# Fitting a nanobody to the helices of a DUF2564 protein

A phenylalanine stood out on the helical surface of this target, a DUF2564 domain-containing protein from Bacillaceae, with glutamines, lysines and glutamates nearby. A nanobody directed at that surface was altered step by step, each variant being made from the incumbent, the best design so far, and compared with it. Computation, not experiment, supplied the structures and decided whether each change helped binding, hurt it or made no difference.

Target sequence: MIDDALHALHHAEKAVVDAQGNPGSGEFQRAFQKLQLAKEQIKKHQNDELDPEERHHLDLAAEQAIHLHETLESLEDQGPL

Starting nanobody: QVQLVESGGGLVQAGGSLRLSCVVSGSVEDVFAMGWYRQAPGKQRELVAAILSSGYKVYVDSVKGRFTISKDNAKKTVYLQMNSLKPEDTADYFCNLQNMRSINDDVWGQGTQVTVSS

In silico complex, binder last:
Amino acid sequence: MIDDALHALHHAEKAVVDAQGNPGSGEFQRAFQKLQLAKEQIKKHQNDELDPEERHHLDLAAEQAIHLHETLESLEDQGPL
Amino acid sequence: QVQLVESGGGLVQAGGSLRLSCVVSGSVEDVFAMGWYRQAPGKQRELVAAILSSGYKVYVDSVKGRFTISKDNAKKTVYLQMNSLKPEDTADYFCNLQNMRSINDDVWGQGTQVTVSS
């Protein structure tokens, strides 16, 4: 089951949204850590024998994780100054 | 082709210091972050510190105030300065590079052992 990976990604998404709405340094760091956990869960399933629908959802999750990297990078460029 | 080579591990007494280095070879584009993970025998590998391409730094709570991550872009090297070392810091330390293209293209070094004796 890939549900743990999808849940971890959802939590990372929420943490990134929180960082966007509250530019304090603690929210950014929390979002980064949650994103790392989500990536680990997604990668854990890469070698699993998944049906085509599960594989598709896992691939979408991996792409979303990259979009979250882009979002976090743009926040740090603006700085919490 | 990107490769990471760690160095700087070794034996040290509790309270001592070590500086780990991670040299990046090859063409490096679209980097999100570089960082250090560690793995003690029988435990899962855990994040220690990361530095994002912008220079923003992340630390786990257990190392804040003792460890400092830094980078030298001209030398393509990331450092981990480890001060006030404790026996519980004993582990294999791994350098990691994450790019913006795919989570499956993360690069890992071979690891460098840090042993802190009491």

Numbering runs sequentially along each chain, not by an antibody scheme, and every change was made in the binder. Both chains had an F32.

## Step 1: V58N

V58N, in CDR2, ranked lower than the starting design. The valine had rested against target Q29 and F32, whereas the asparagine variant could not be placed reliably. A polar amide was probably a poor neighbor for the aromatic ring.

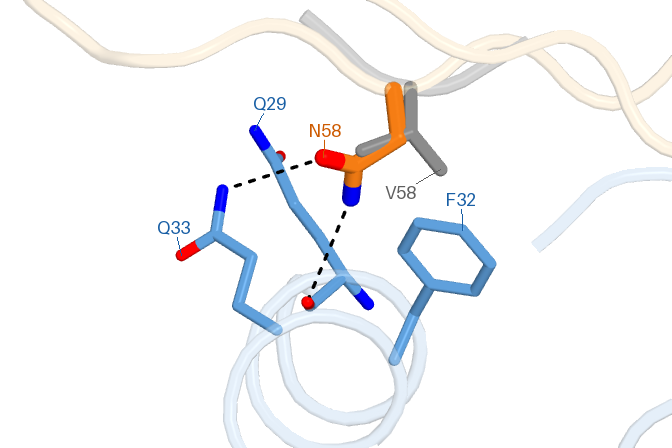
V58N beside target Q29, F32 and Q33, with the old side chain gray, the new one orange and target residues blue. Throughout, dashed lines are the polar contacts of just the one model drawn; the text goes by what most predictions agree on, which may be fewer bonds.

## Step 2: S102G

With S102G in CDR3, predicted affinity decreased. The serine had only grazed target I66, so lost contact hardly explained why the variant's position became uncertain. Glycine may have loosened the loop.

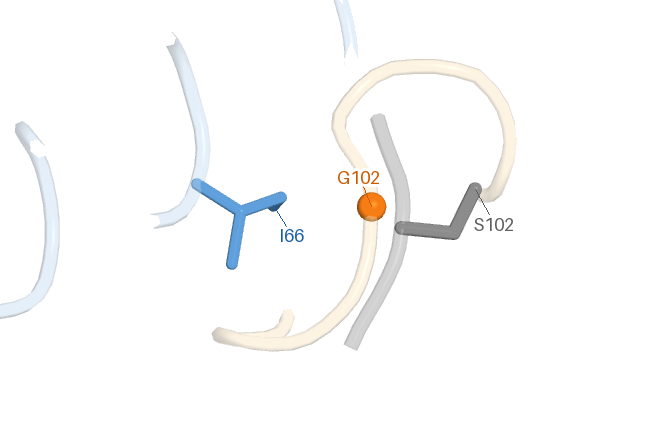
S102G near target I66, with the variant laid onto the earlier design's pose.

## Step 3: A50T

The CDR2 change A50T was expected to give a weaker binder. Alanine's methyl group had lain against target F32, and threonine yielded no dependable model of the complex. The space beside the ring may have been too tight for a branched side chain.

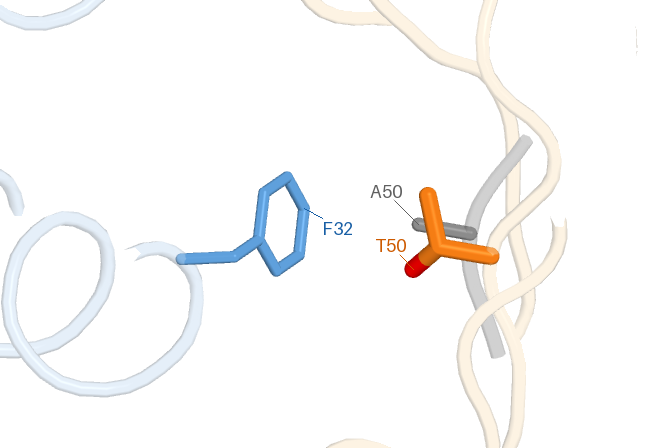
A50T next to target F32.

## Step 4: L52E and V58I

Together, L52E and V58I in CDR2 ranked far lower. L52 had touched target F28, F32 and E76, and V58 target Q29 and F32; the variant had no reliable placement. A carboxylate between aromatic rings and another glutamate was the likelier culprit, but the changes were not separated.

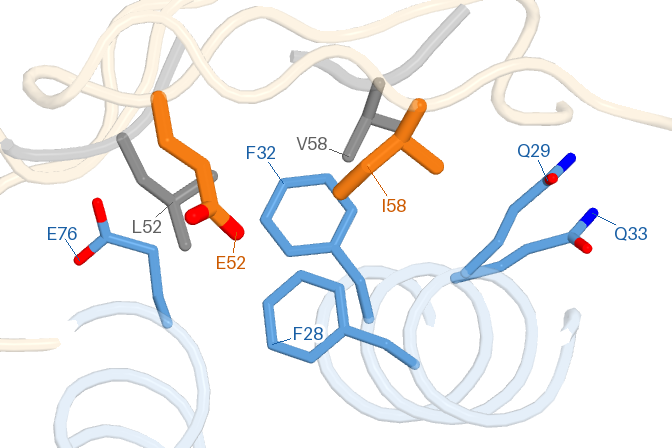
L52E and V58I among target F28, Q29, F32, Q33 and E76.

## Step 5: R101E

Predicted affinity decreased when R101E reversed a charge in CDR3. The arginine had merely brushed target I66, which left the variant's uncertain docking unexplained by contacts. Repulsion from the nearby target E70 was one possibility.

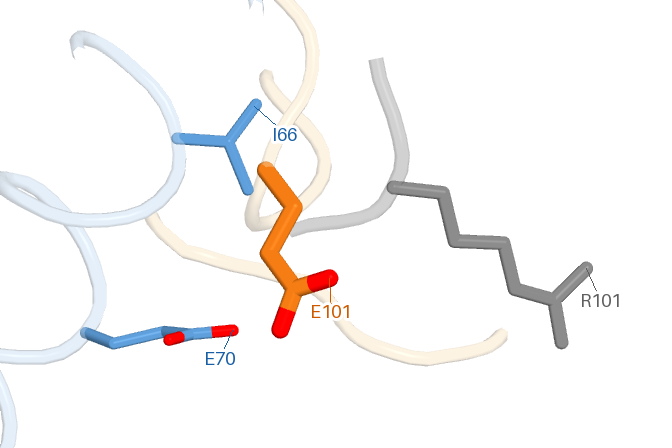
R101E near target I66 and E70, with the variant laid onto the earlier design's pose.

## Step 6: N104G

N104G, further along CDR3, ranked lower. The asparagine had made only glancing contact with target K43 and Q46, yet the glycine variant could not be positioned with confidence. Its role may have been to shape the loop.

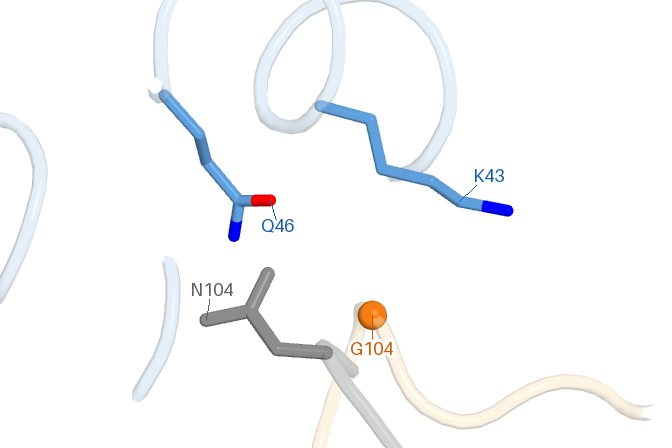
N104G beside target K43 and Q46.

## Step 7: A33M and Q98T

Pairing A33M in CDR1 with Q98T in CDR3 produced a large decrease in predicted affinity. A33 had sat against target F32, while Q98 had hydrogen-bonded to target Q36 and K39. No trustworthy complex emerged. Methionine may have crowded the ring, or threonine fallen short of the polar partners, or both.

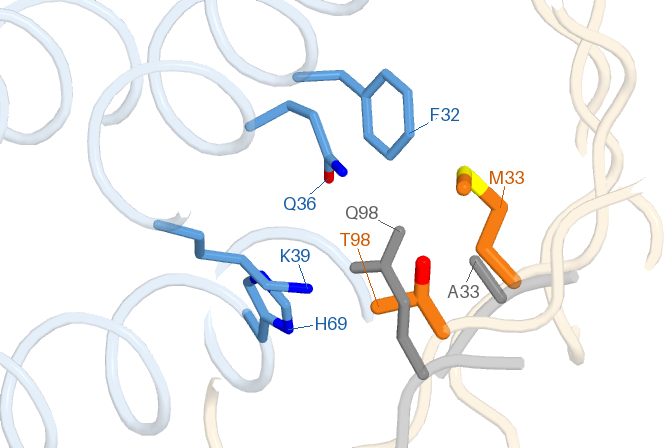
Q98T and A33M with target F32, Q36, K39 and H69.

## Step 8: L52Y

L52Y, in CDR2, was expected to make a much weaker binder. Leucine had fitted among target F28, F32 and E76, and tyrosine left the binding mode unresolved. Its long, rigid ring probably did not fit a space suited to a compact aliphatic group.

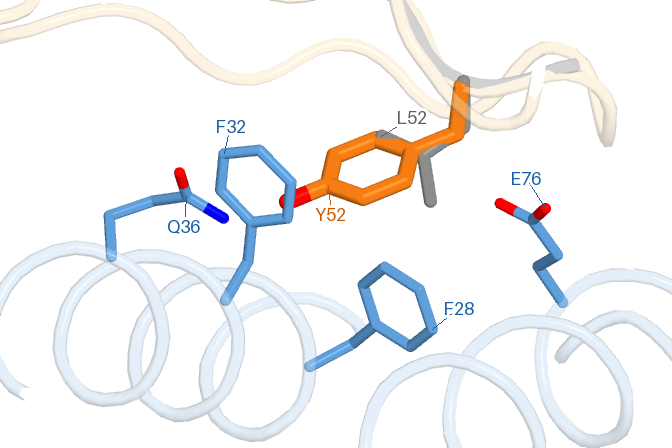
L52Y among target F28, F32, Q36 and E76, with the variant laid onto the earlier design's pose.

## Step 9: F32L and N104K

The variant with F32L in CDR1 and N104K in CDR3 ranked far lower and had no credible placement. Binder F32 had leaned on target F32 and H69, and N104 had skimmed target K43 and Q46. Losing aromatic packing and bringing a lysine near target K43 were both plausible costs.

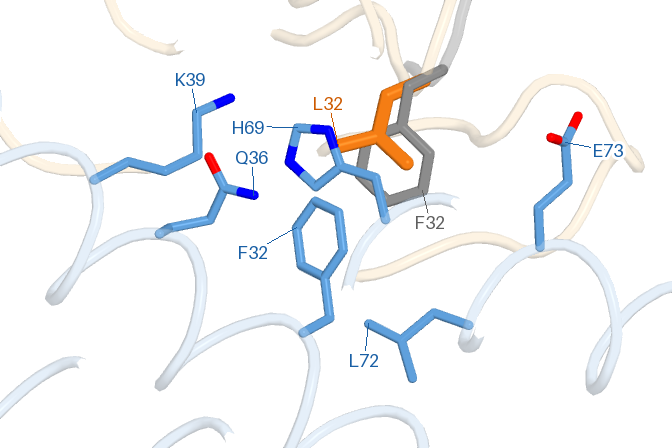
Binder F32L near target F32, H69, L72 and E73, with the variant laid onto the earlier design's pose.

## Step 10: M100R

With M100R in CDR3, predicted affinity increased, and this variant replaced the starting design as the incumbent. Methionine had lain along target H69 and E70. Arginine instead packed against target E73 and formed a salt bridge with it, while its backbone hydrogen-bonded to target H69. Binder F32 also gained contact with E73. A long, positive side chain apparently suited this acidic stretch of helix.

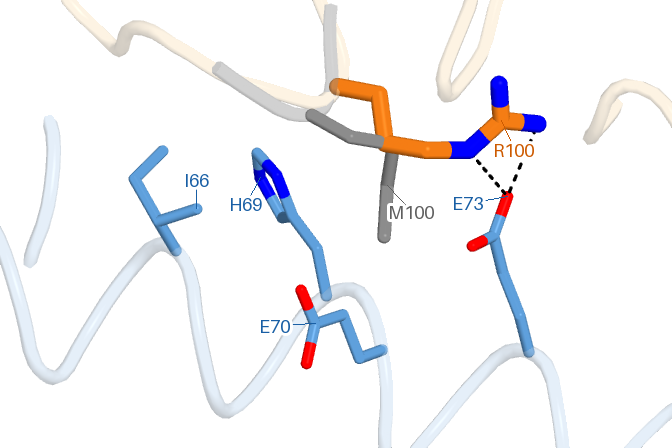
M100R beside target I66, H69, E70 and E73.

## Step 11: R100D

R100D, at the same position, ranked lower than the incumbent. The links to target H69 and E73 disappeared, and the nanobody adopted a different pose, with the aspartate hydrogen-bonding to target H7 and H11. A short acid could not replace the salt bridge and was probably repelled by E73. The arginine stayed.

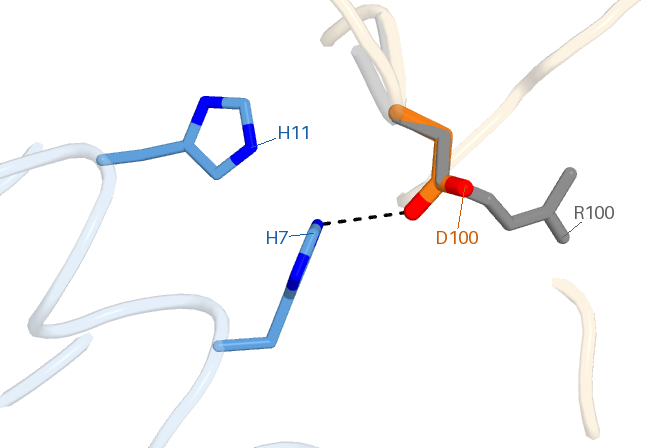
R100D with target H7 and H11, the old binder laid onto the new pose.

## Step 12: Y56S and K57T

The CDR2 pair Y56S and K57T was expected to yield a stronger binder, and both were carried forward. In the incumbent, Y56 had rested on target F28 and E76, and K57 had no consistent partner. S56 now lay against E76 and hydrogen-bonded to it, while the backbone of T57 hydrogen-bonded to target Q29. Smaller side chains may have let the strand settle closer, though neither change could be credited alone.

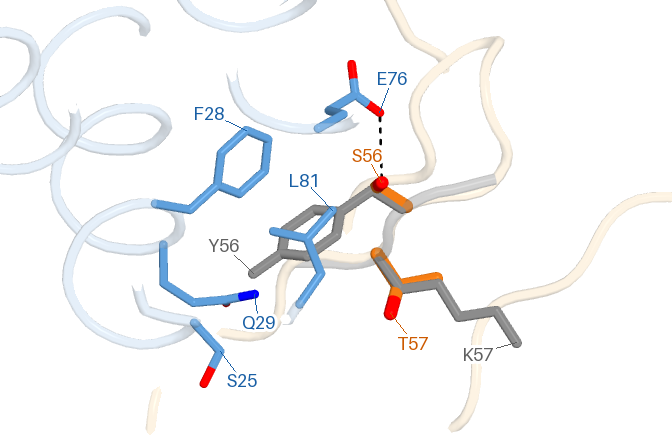
Y56S and K57T near target S25, F28, Q29 and E76.

## Step 13: L52H and N104Q

Predicted affinity decreased with L52H in CDR2 and N104Q in CDR3. Histidine kept leucine's contacts with target F28 and F32 but traded target E76 for a hydrogen bond to E73. Glutamine hydrogen-bonded to target Q46, which asparagine had scarcely reached. Despite some added packing elsewhere, binder Y37 lost its hydrogen bond to target Q36, S56 lost its bond to E76, and L47 left target F32. The new bonds apparently did not repay those losses.

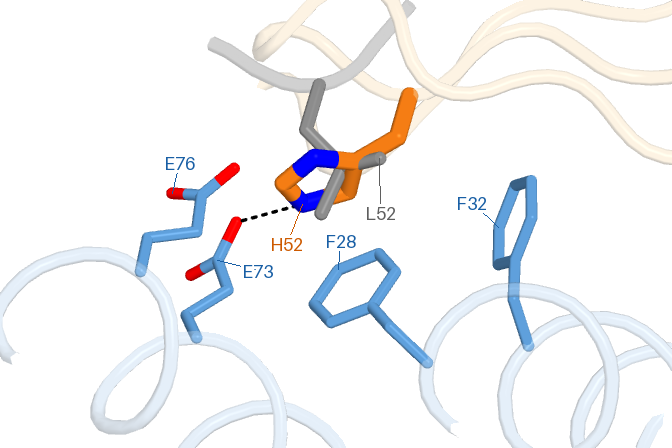
L52H among target F28, F32, E73 and E76.

## Step 14: S54G

S54G, in CDR2, ranked higher and became the incumbent. The serine's hydrogen bond to target E76 gave way to one from the glycine backbone. Binder G55 added its own backbone bond to E76, S53 hydrogen-bonded to target E73, and binder F32 reached target L35. Glycine's conformational freedom probably let the turn close around the glutamate.

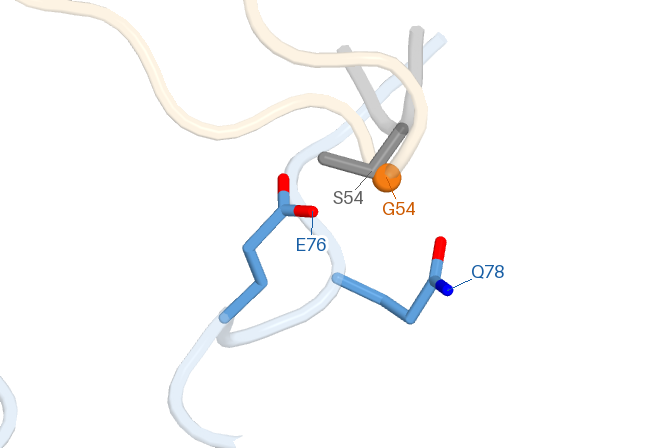
S54G beside target E76 and Q78.

## Step 15: A50L and N99E

Combining A50L in CDR2 with N99E in CDR3 sharply decreased predicted affinity. Leucine extended beyond target F32 to Q36, while position 99 remained in marginal contact with target H69. N104 gained packing against target Q46, but binder A33 and L47 came away from target F32, and binder F32 from target L35. The bulkier leucine may have wedged the surfaces apart, although a cost from the glutamate could not be excluded.

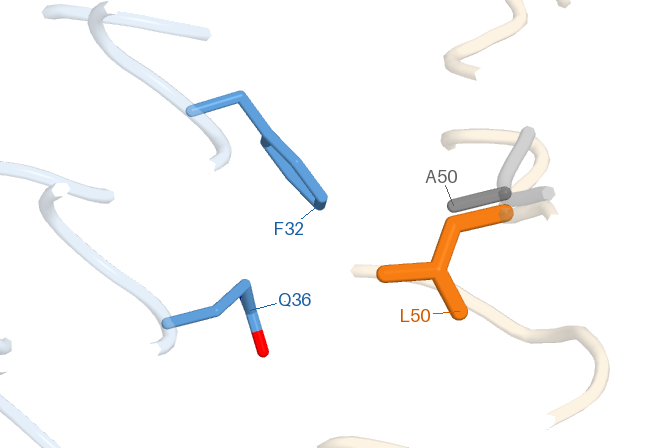
A50L against target F32 and Q36.

## Step 16: L52I

L52I, in CDR2, ranked about level with the incumbent and was not adopted. Isoleucine touched target F28, F32 and E76 just as leucine had, suggesting that size and nonpolar character mattered more here than branching.

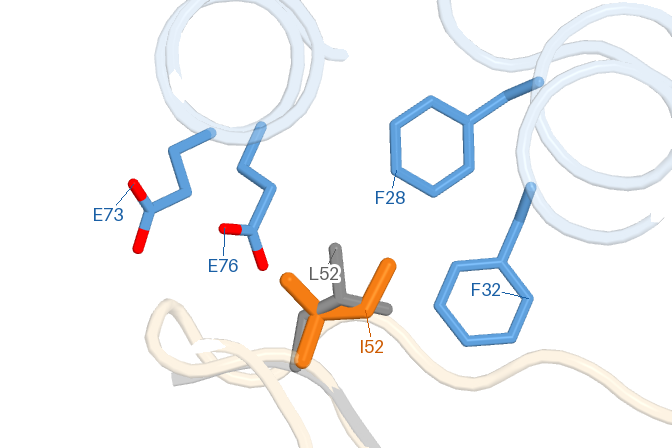
L52I among target F28, F32, E73 and E76.

## Step 17: G55K and Y59H

G55K and Y59H, both in CDR2, left predicted affinity essentially unchanged, and the incumbent stood. Position 55 still hydrogen-bonded to target E76, and position 59 to target Q29. Both bonds came from the binder's backbone, which probably explained the tolerance for new side chains.

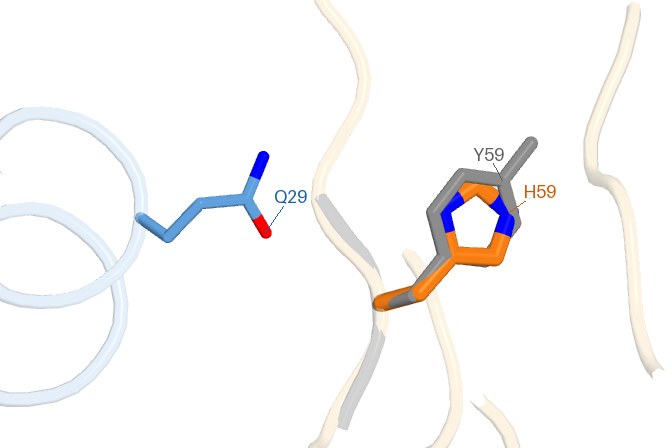
Y59H beside target Q29.

## Step 18: I103L

The CDR3 variant I103L was expected to bind about as well as the incumbent, which was retained. Either isomer nestled among target I42, A62, I66, K39 and K43. This hollow, presumably walled in part by the lysines' hydrocarbon stems, accepted both shapes.

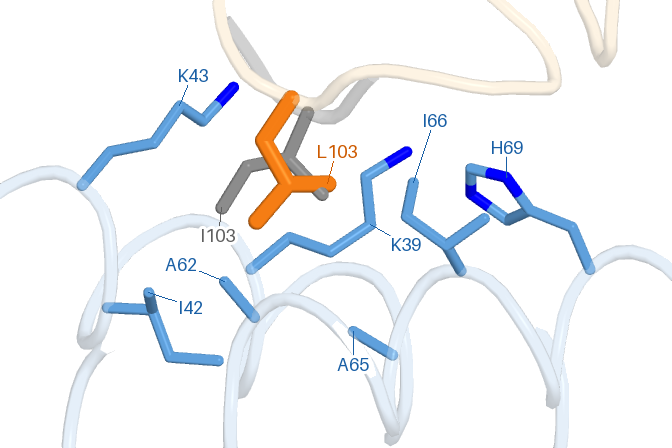
I103L among target K39, I42, K43, A62 and I66.

## Step 19: G54L and N104L

With G54L in CDR2 and N104L in CDR3, the design ranked far lower. L54 kept the backbone bond to target E76 and added packing against E76 and D77, while L104 pressed on target K43 and Q46, which asparagine had only skimmed. However, binder F32 lost target L35, and I103 lost target K43. Nonpolar bulk against these polar patches may have disturbed the fit, but the blame could not be divided.

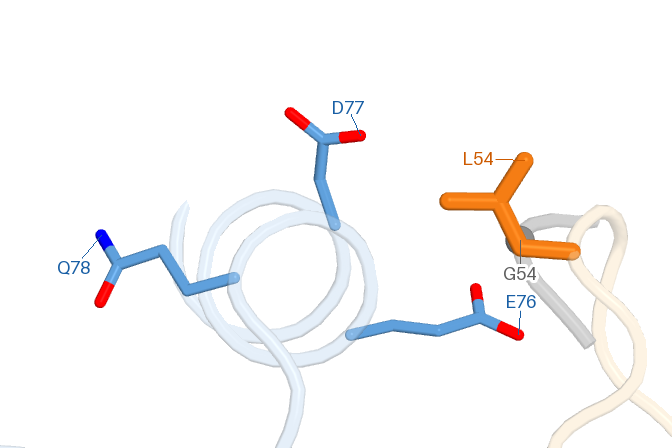
G54L beside target E76, D77 and Q78.

## What this target wants from a binder

The best design was the one from step 14, carrying S54G, Y56S, K57T and M100R. It ranked far higher than the start, and its interface was predicted with confidence.

Final nanobody: QVQLVESGGGLVQAGGSLRLSCVVSGSVEDVFAMGWYRQAPGKQRELVAAILSGGSTVYVDSVKGRFTISKDNAKKTVYLQMNSLKPEDTADYFCNLQNRRSINDDVWGQGTQVTVSS

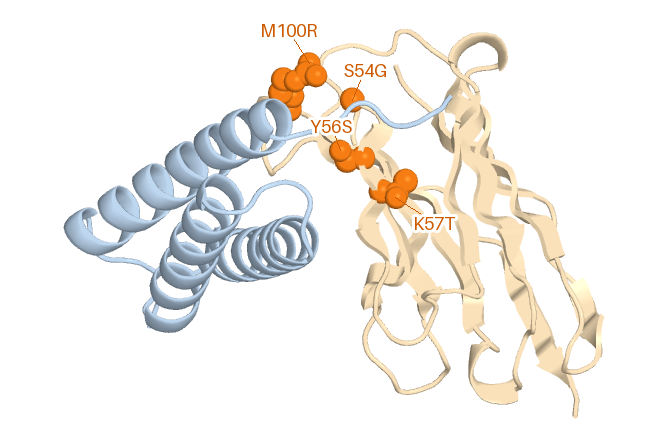
The final complex, with the target pale blue, the binder pale orange and side chains that differ from the start as orange spheres.

The predictions favored a snug nonpolar cradle for target F32, built from binder F32, A33, L47, A50, L52 and V58. Within it they preferred alanine at 50, leucine or isoleucine at 52, and valine over asparagine at 58. A second nonpolar anchor, isoleucine or leucine at 103, filled the hollow beside target I42 and I66.

Around these anchors, the models favored arginine at 100 for target E73, and glycine at 54 with the S56 and T57 pair, in a CDR2 that hydrogen-bonded to target E76 and Q29. Binder Y37 and Q98 met target Q36, with Q98 also reaching K39 and binder D106 pairing with K43. Positions 55 and 59, bonding through their backbones, tolerated the substitutions tried.

The predictions argued against extra bulk or polarity around target F32, acids at 100 or 101, and glycine at 102 or 104. Every variant that replaced N104 ranked lower, though most carried a second change, and added contacts were not favored when they came at the expense of the existing fit.